Fitting a nanobody to a helical site on a fungal A/B barrel protein

A helical protein surface that mixes nonpolar side chains with polar and charged ones poses an awkward problem: a binder must cover the greasy parts without stranding the groups that need water or a partner. Here the surface belonged to a stress-response A/B barrel domain-containing protein from Ustilaginomycotina, and the binder was a nanobody. All structures and outcomes below were computed, and none was measured in a laboratory.

Target sequence: MPVVHVVSFKYKDSVSSAERTELYNQFGTFQTECLYTDGKPYILDFQSSTENTSPENAGKGFHHIFISTFPSQDHVKYYLEQDPVHLAFVVKVKPALADAFIYDFEI

Starting nanobody: QVQLQESGGGLVQAGGSLRLSCKASGIESSFDFTTWYRQAPGKERELVALIARDGGSLTVDSVKGRFTISRDNVQNTVYLEMNNLKPEDTAVYYCNAYSKSVGKQYWGQGTQVTVSS

Backbone model:
């Protein structure tokens, strides 16, 4: 079952707009750079945004959203625990975050 | 051609120390990140530590405070310093290096670490 992995970041106030943009763009490279155990890309679909266009004003101050589709729960587990491209990004982004939202569902 | 060579494995008593090396050679010898993995008999391969070109490193909780990853850019070598070794650290240790410019990951052949009680 494919899995949709939704992530949203809320950055610390000390994090500049330039640094936020750099992190956003780096996440955007995962679709080509994250490789599974067979050496092939495995993120099936990717969408992201720097702007919450909802008129409801309920975004809770979150700045960026990223939506990735994986082929299975096994691929999500690898992404989170073993993928060195993703884990190198976690090292970089984690100090910049005030909060994060993560939600997965099967389709 | 790119080659990774691990070295520094061996037999050590519990509480001892080892330093593993992953030396890279070839046309593409500068990598965006280098990762140490290990695989114990009958277990899945697991990530141990990672170091990125731009700084930043991580070690997994099971080895935090005992293992340190570092890089020597002159020697093009990544090290894994392993202190206070335990029998559960016994495994084959592999290095993996990723090059964004080539779009490839490279694996070494592995080096055996055996920790006796």

Residues are numbered sequentially along each chain, without an antibody numbering scheme. Edits always refer to the nanobody, and each trial was compared with the working design, the best one up to that point.

The first trial, G103L in CDR3, gave what was expected to be a much stronger binder. The starting nanobody had no reliable placement on the target, whereas the new leucine settled against target T32 and E33. Glycine offers no side chain and leaves a loop flexible, so leucine may have both added surface and steadied CDR3. This became the working design.

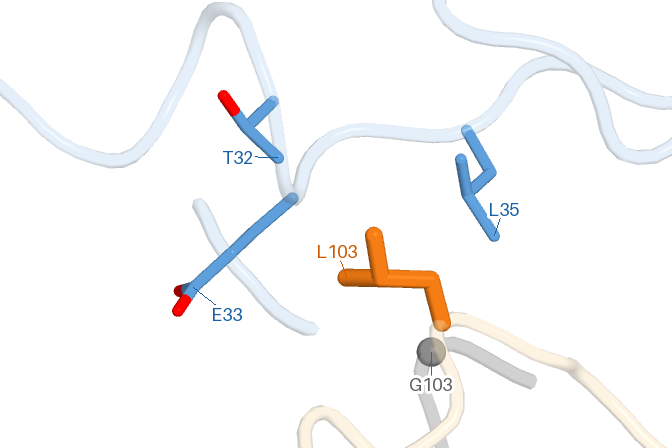
G103L beside target T32, E33 and L35, with the old residue in gray, the new side chain in orange and the target's residues in blue. These views use one predicted model apiece and draw its polar contacts as dashes; the description keeps to bonds found in a majority of the models.

With L58G+Y98T, the nanobody was expected to bind far more weakly. L58 in CDR2 had rested on target V91, while Y98 in CDR3 had hydrogen-bonded to the backbone of target E33 and lain against E33, L35 and V85. With both side chains cut back, the complex could no longer be placed with confidence. The blame could not be divided, and the pair was dropped.

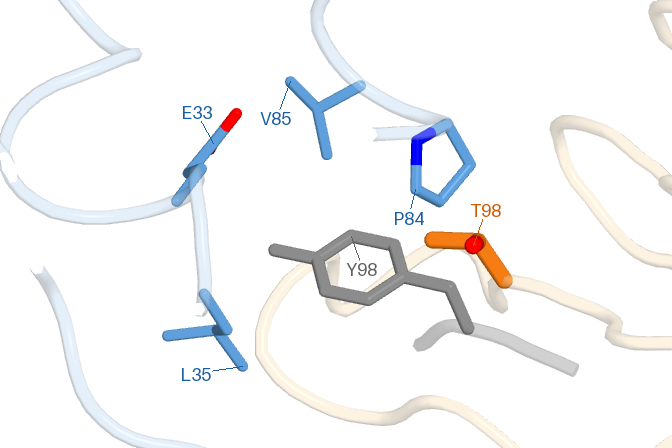
Y98T with target E33, L35, P84 and V85.

A52I in CDR2 made for a much stronger predicted binder. Alanine had no consistent contact, but isoleucine reached target A88, V91 and K92, plausibly filling space over a largely nonpolar stretch of helix. The interface also shifted. Nanobody Y37 and R45 lost hydrogen bonds to target Q82, and nanobody E44 lost its salt bridge to target K77. Meanwhile, framework L47 gained a backbone hydrogen bond to Q82 and contact with target P84, and Y98 gained a hydrogen bond to target E33. The edit was carried forward.

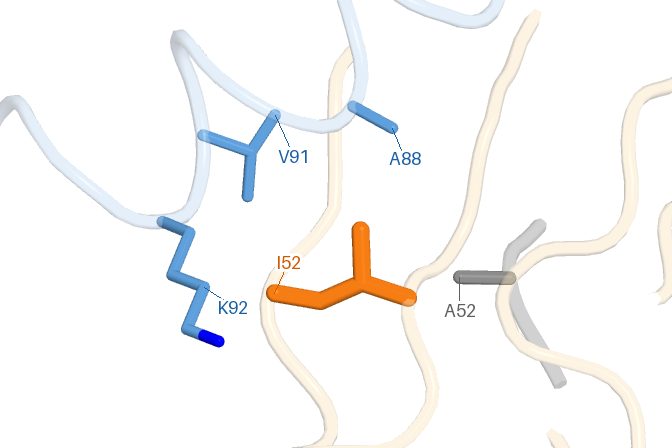
A52I with target A88, V91 and K92.

The CDR3 pair K100R+Q105H was expected to be a stronger binder. Arginine preserved the lysine's salt bridge and packing with target E33, and exchanged a hydrogen bond to target T29 for contact with target Q26. Histidine just grazed target P84, where glutamine had made no lasting contact, and nanobody Y98 gained packing against E33. Arginine's broad charged group may have suited this polar patch, but neither edit was tested alone. Both joined the working design.

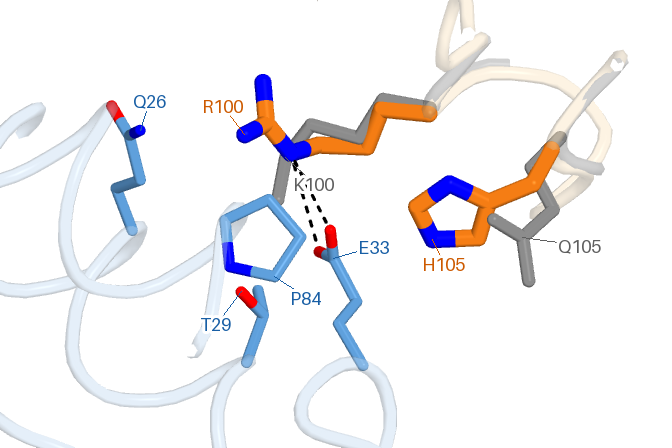
K100R+Q105H with target Q26, T29, E33 and P84.

T35V in CDR1 left predicted binding essentially unchanged. Threonine and the similarly shaped valine both only brushed target P84, so the hydroxyl apparently mattered little. Nanobody L47 lost its packing on target Q82, and threonine was retained.

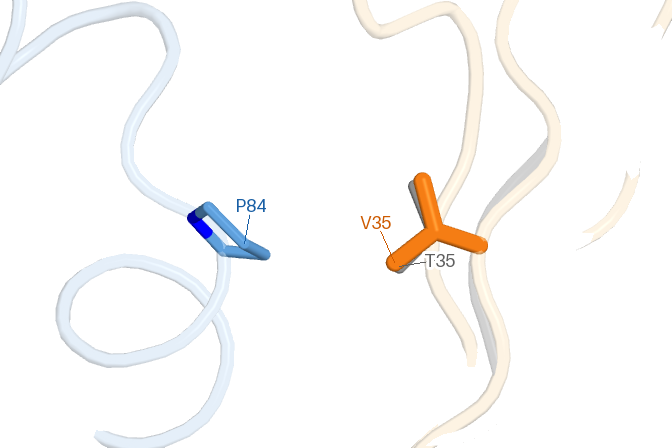
T35V with target P84.

For L50I+R100S, the expectation was a binder of about the same strength. In CDR2, isoleucine kept the leucine's contacts with target P84 and A88 but not L87. Serine gave up the salt bridge to target E33 and the contact with Q26, while nanobody L47 and L58 lost packing on target Q82 and L87, respectively. The contacts did not explain why these losses cost so little, though the result suggested that the salt bridge was dispensable. Neither edit was kept.

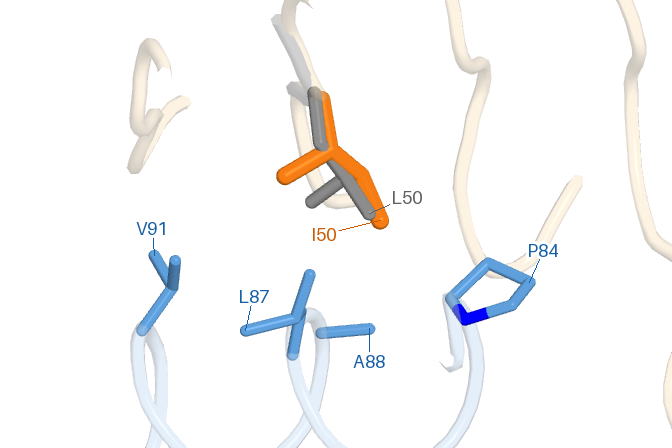
L50I with target P84, L87, A88 and V91.

F31L in CDR1 made no real difference to the expected binding. Neither side chain engaged the target consistently, so there was little to gain or lose, and phenylalanine stayed.

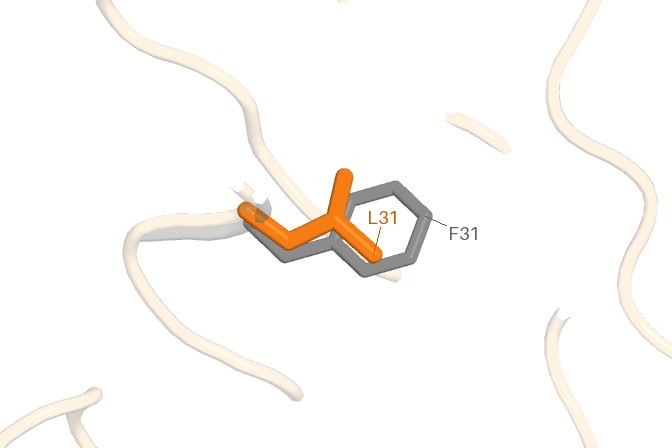
F31L, with no target residue close enough to be drawn.

A weaker binder was expected from S57H+R100L. In CDR2, histidine skimmed target V91 much as serine had. Leucine at 100 still met target Q26 but lost the salt bridge and packing with E33, and nanobody Y98 also lost packing on that glutamate. Since serine at 100 had been tolerated, lost charge alone was an unconvincing explanation. A greasy side chain near the acid, or the histidine, could have been responsible. The pair was discarded.

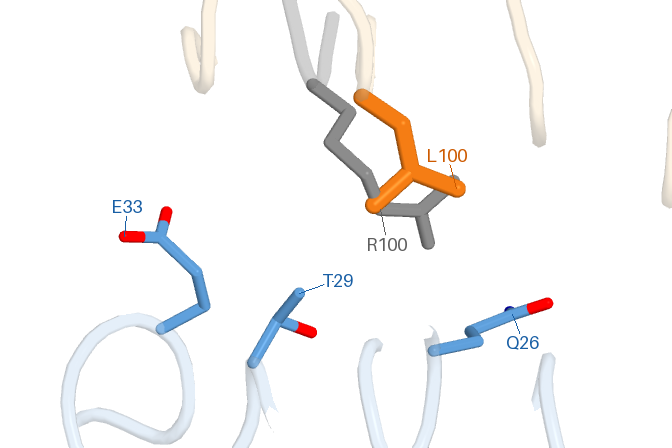
R100L with target Q26, T29 and E33.

L50F+S57H was expected to be a far weaker binder. Phenylalanine kept contact with target L87 and A88 but traded P84 for V91, while histidine again only skimmed V91. Nanobody I52 lost its contact with V91, and L58 its contact with L87. The ring may have crowded these neighbors, although S57H had now appeared in two unfavorable pairs and could not be cleared. The working design stood.

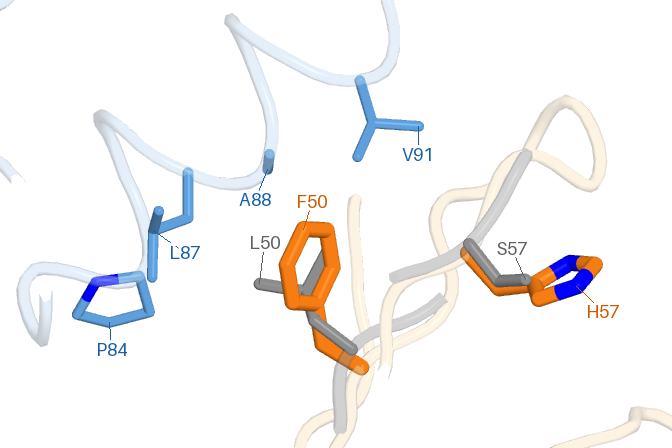
L50F+S57H with target P84, L87, A88 and V91.

L50Y on its own also gave a much weaker predicted binder. Tyrosine hydrogen-bonded to the backbone of target Q82 and lay against Q82 and P84, abandoning L87 and A88, and the nanobody adopted a different pose. Taken with the phenylalanine and isoleucine trials, this suggested a space suited to an aliphatic side chain and too tight for a ring. Leucine remained.

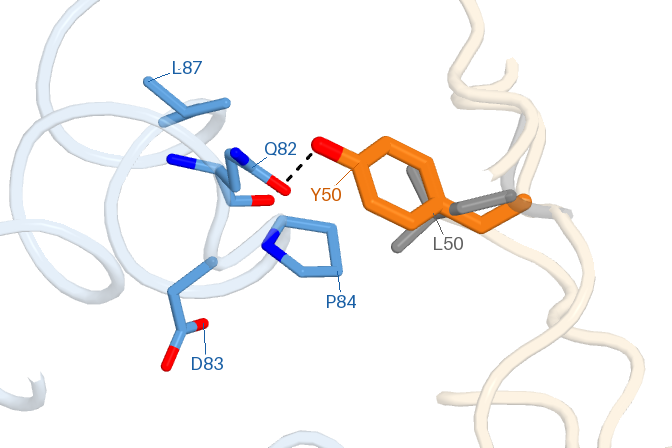
L50Y with target Q82, D83, P84 and L87, the old binder laid onto the new pose.

After E28I in CDR1, the nanobody was expected to bind about as well as before. Neither glutamate nor isoleucine held a contact with the target, so the added nonpolar surface had no partner. Nanobody L47 lost packing on target Q82, and the edit was set aside.

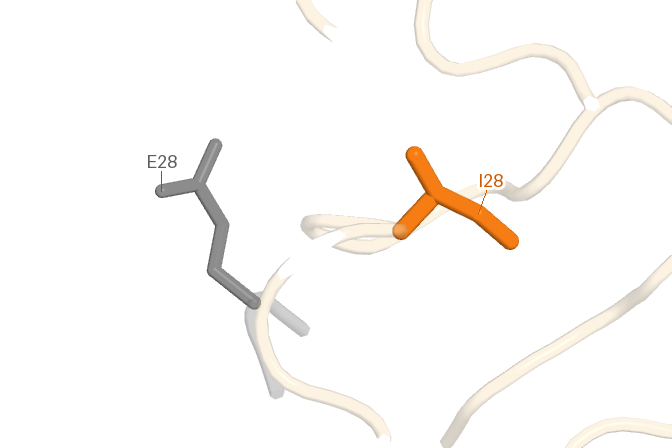
E28I, with the old binder laid onto the new pose and no target residue close enough to be drawn.

L58Y was predicted to be neither a stronger nor a weaker binder. Tyrosine still rested on target L87 but let go of V91. This position seemed to have more room for a ring than position 50, but there was no gain to carry forward.

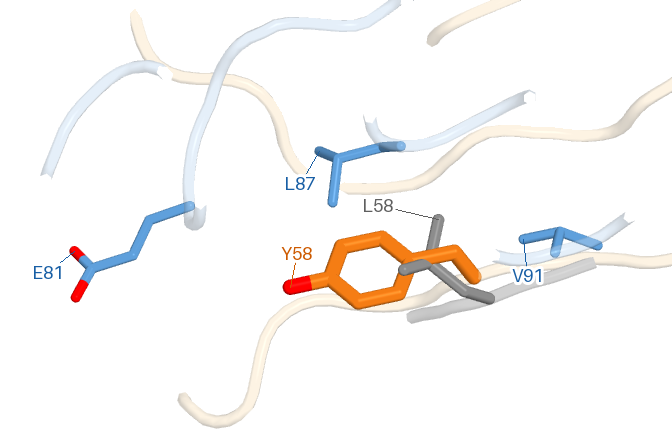
L58Y with target E81, L87 and V91.

Expected binding also held level with L103V. The shorter valine made only glancing contact with target E33, where leucine had packed, and nanobody Y98 lost its packing there too. Close contact from position 103 was apparently not essential in this design. Leucine was retained.

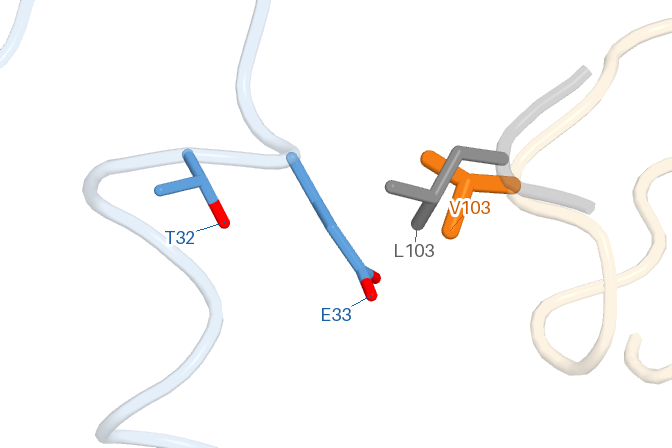
L103V with target T32 and E33.

F33Y in CDR1 yielded what was expected to be a weaker binder. The nanobody's phenylalanine had covered target P84, V85 and A88, and tyrosine lost V85. In addition, nanobody Y98 lost its hydrogen bond to target E33, and R100 its contact with target Q26. The added hydroxyl probably fitted poorly against this nonpolar patch and disturbed CDR3, and the edit was rejected.

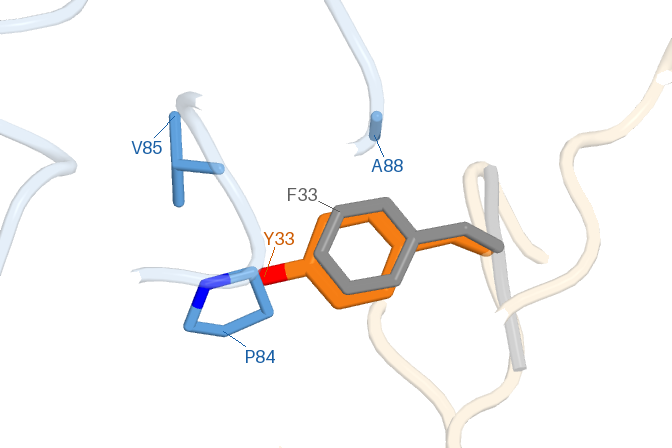
F33Y with target P84, V85 and A88.

With L103M, the predicted strength was much the same. Methionine lay against target T32 as well as E33, but the extra reach brought no benefit, and it was not adopted. As leucine, valine and methionine fared alike, the first trial's gain may have depended more on replacing glycine than on an exact fit.

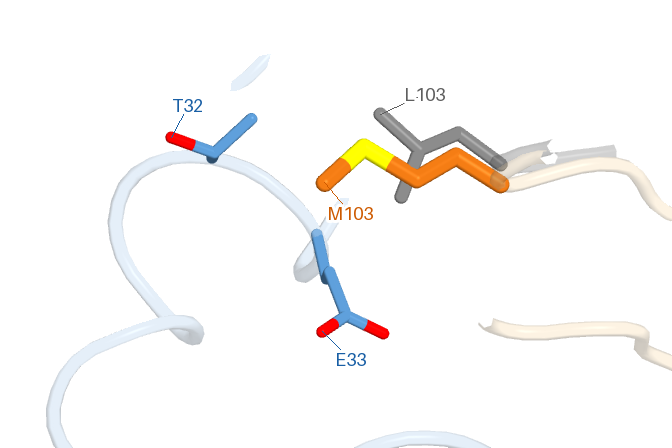
L103M with target T32 and E33.

Y98M was expected to make the nanobody a weaker binder. Tyrosine had hydrogen-bonded to target E33 and packed against both E33 and V85, whereas methionine only grazed E33. Nanobody R100 lost packing there as well. A flexible chain with no hydrogen-bond donor apparently could not do either of tyrosine's jobs, so tyrosine stayed.

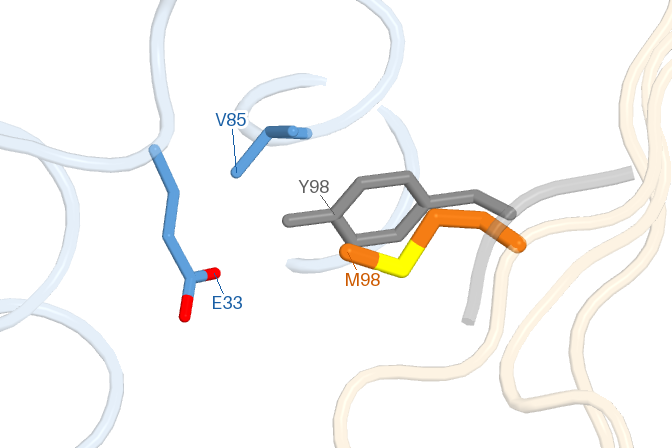
Y98M with target E33 and V85.

From Y98E came a far weaker predicted binder. It gave up the same hydrogen bond and packing, and also put a negative charge close to target E33. Repulsion between the acids probably explained why it fared worse than methionine. It too was discarded.

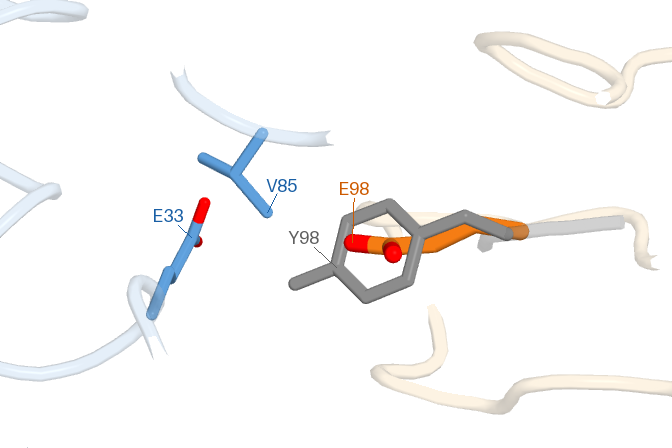
Y98E with target E33 and V85.

The best design overall was therefore the one from the fourth trial, carrying A52I+K100R+G103L+Q105H. It had a confidently modelled interface and was expected to be a far stronger binder than the starting nanobody.

Final nanobody: QVQLQESGGGLVQAGGSLRLSCKASGIESSFDFTTWYRQAPGKERELVALIIRDGGSLTVDSVKGRFTISRDNVQNTVYLEMNNLKPEDTAVYYCNAYSRSVLKHYWGQGTQVTVSS

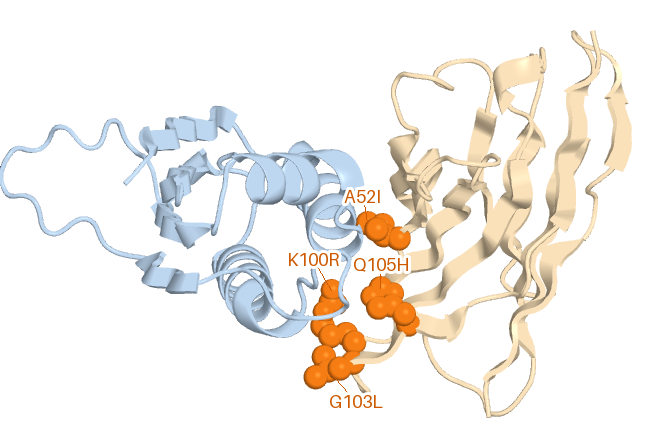
The whole final complex, with the target in pale blue, the binder in pale orange and the side chains that differ from the start as orange spheres.

For this target, the predictions favored nonpolar cover over the helix bearing P84, V85, L87, A88 and V91. On the nanobody, that meant phenylalanine at 33, a leucine-sized aliphatic at 50, isoleucine rather than alanine at 52, and leucine or tyrosine at 58, with framework L47 packing alongside and bonding through its backbone to target Q82. Around target E33, they favored tyrosine at 98, supplying both a ring and a hydrogen-bond donor, and a medium-sized nonpolar residue at 103. Arginine at 100 fitted there, though its salt bridge did not appear essential. The changes to avoid were a hydroxyl on the ring at 33, an aromatic at 50, glycine at 103 and loss of the tyrosine at 98, above all to an acid.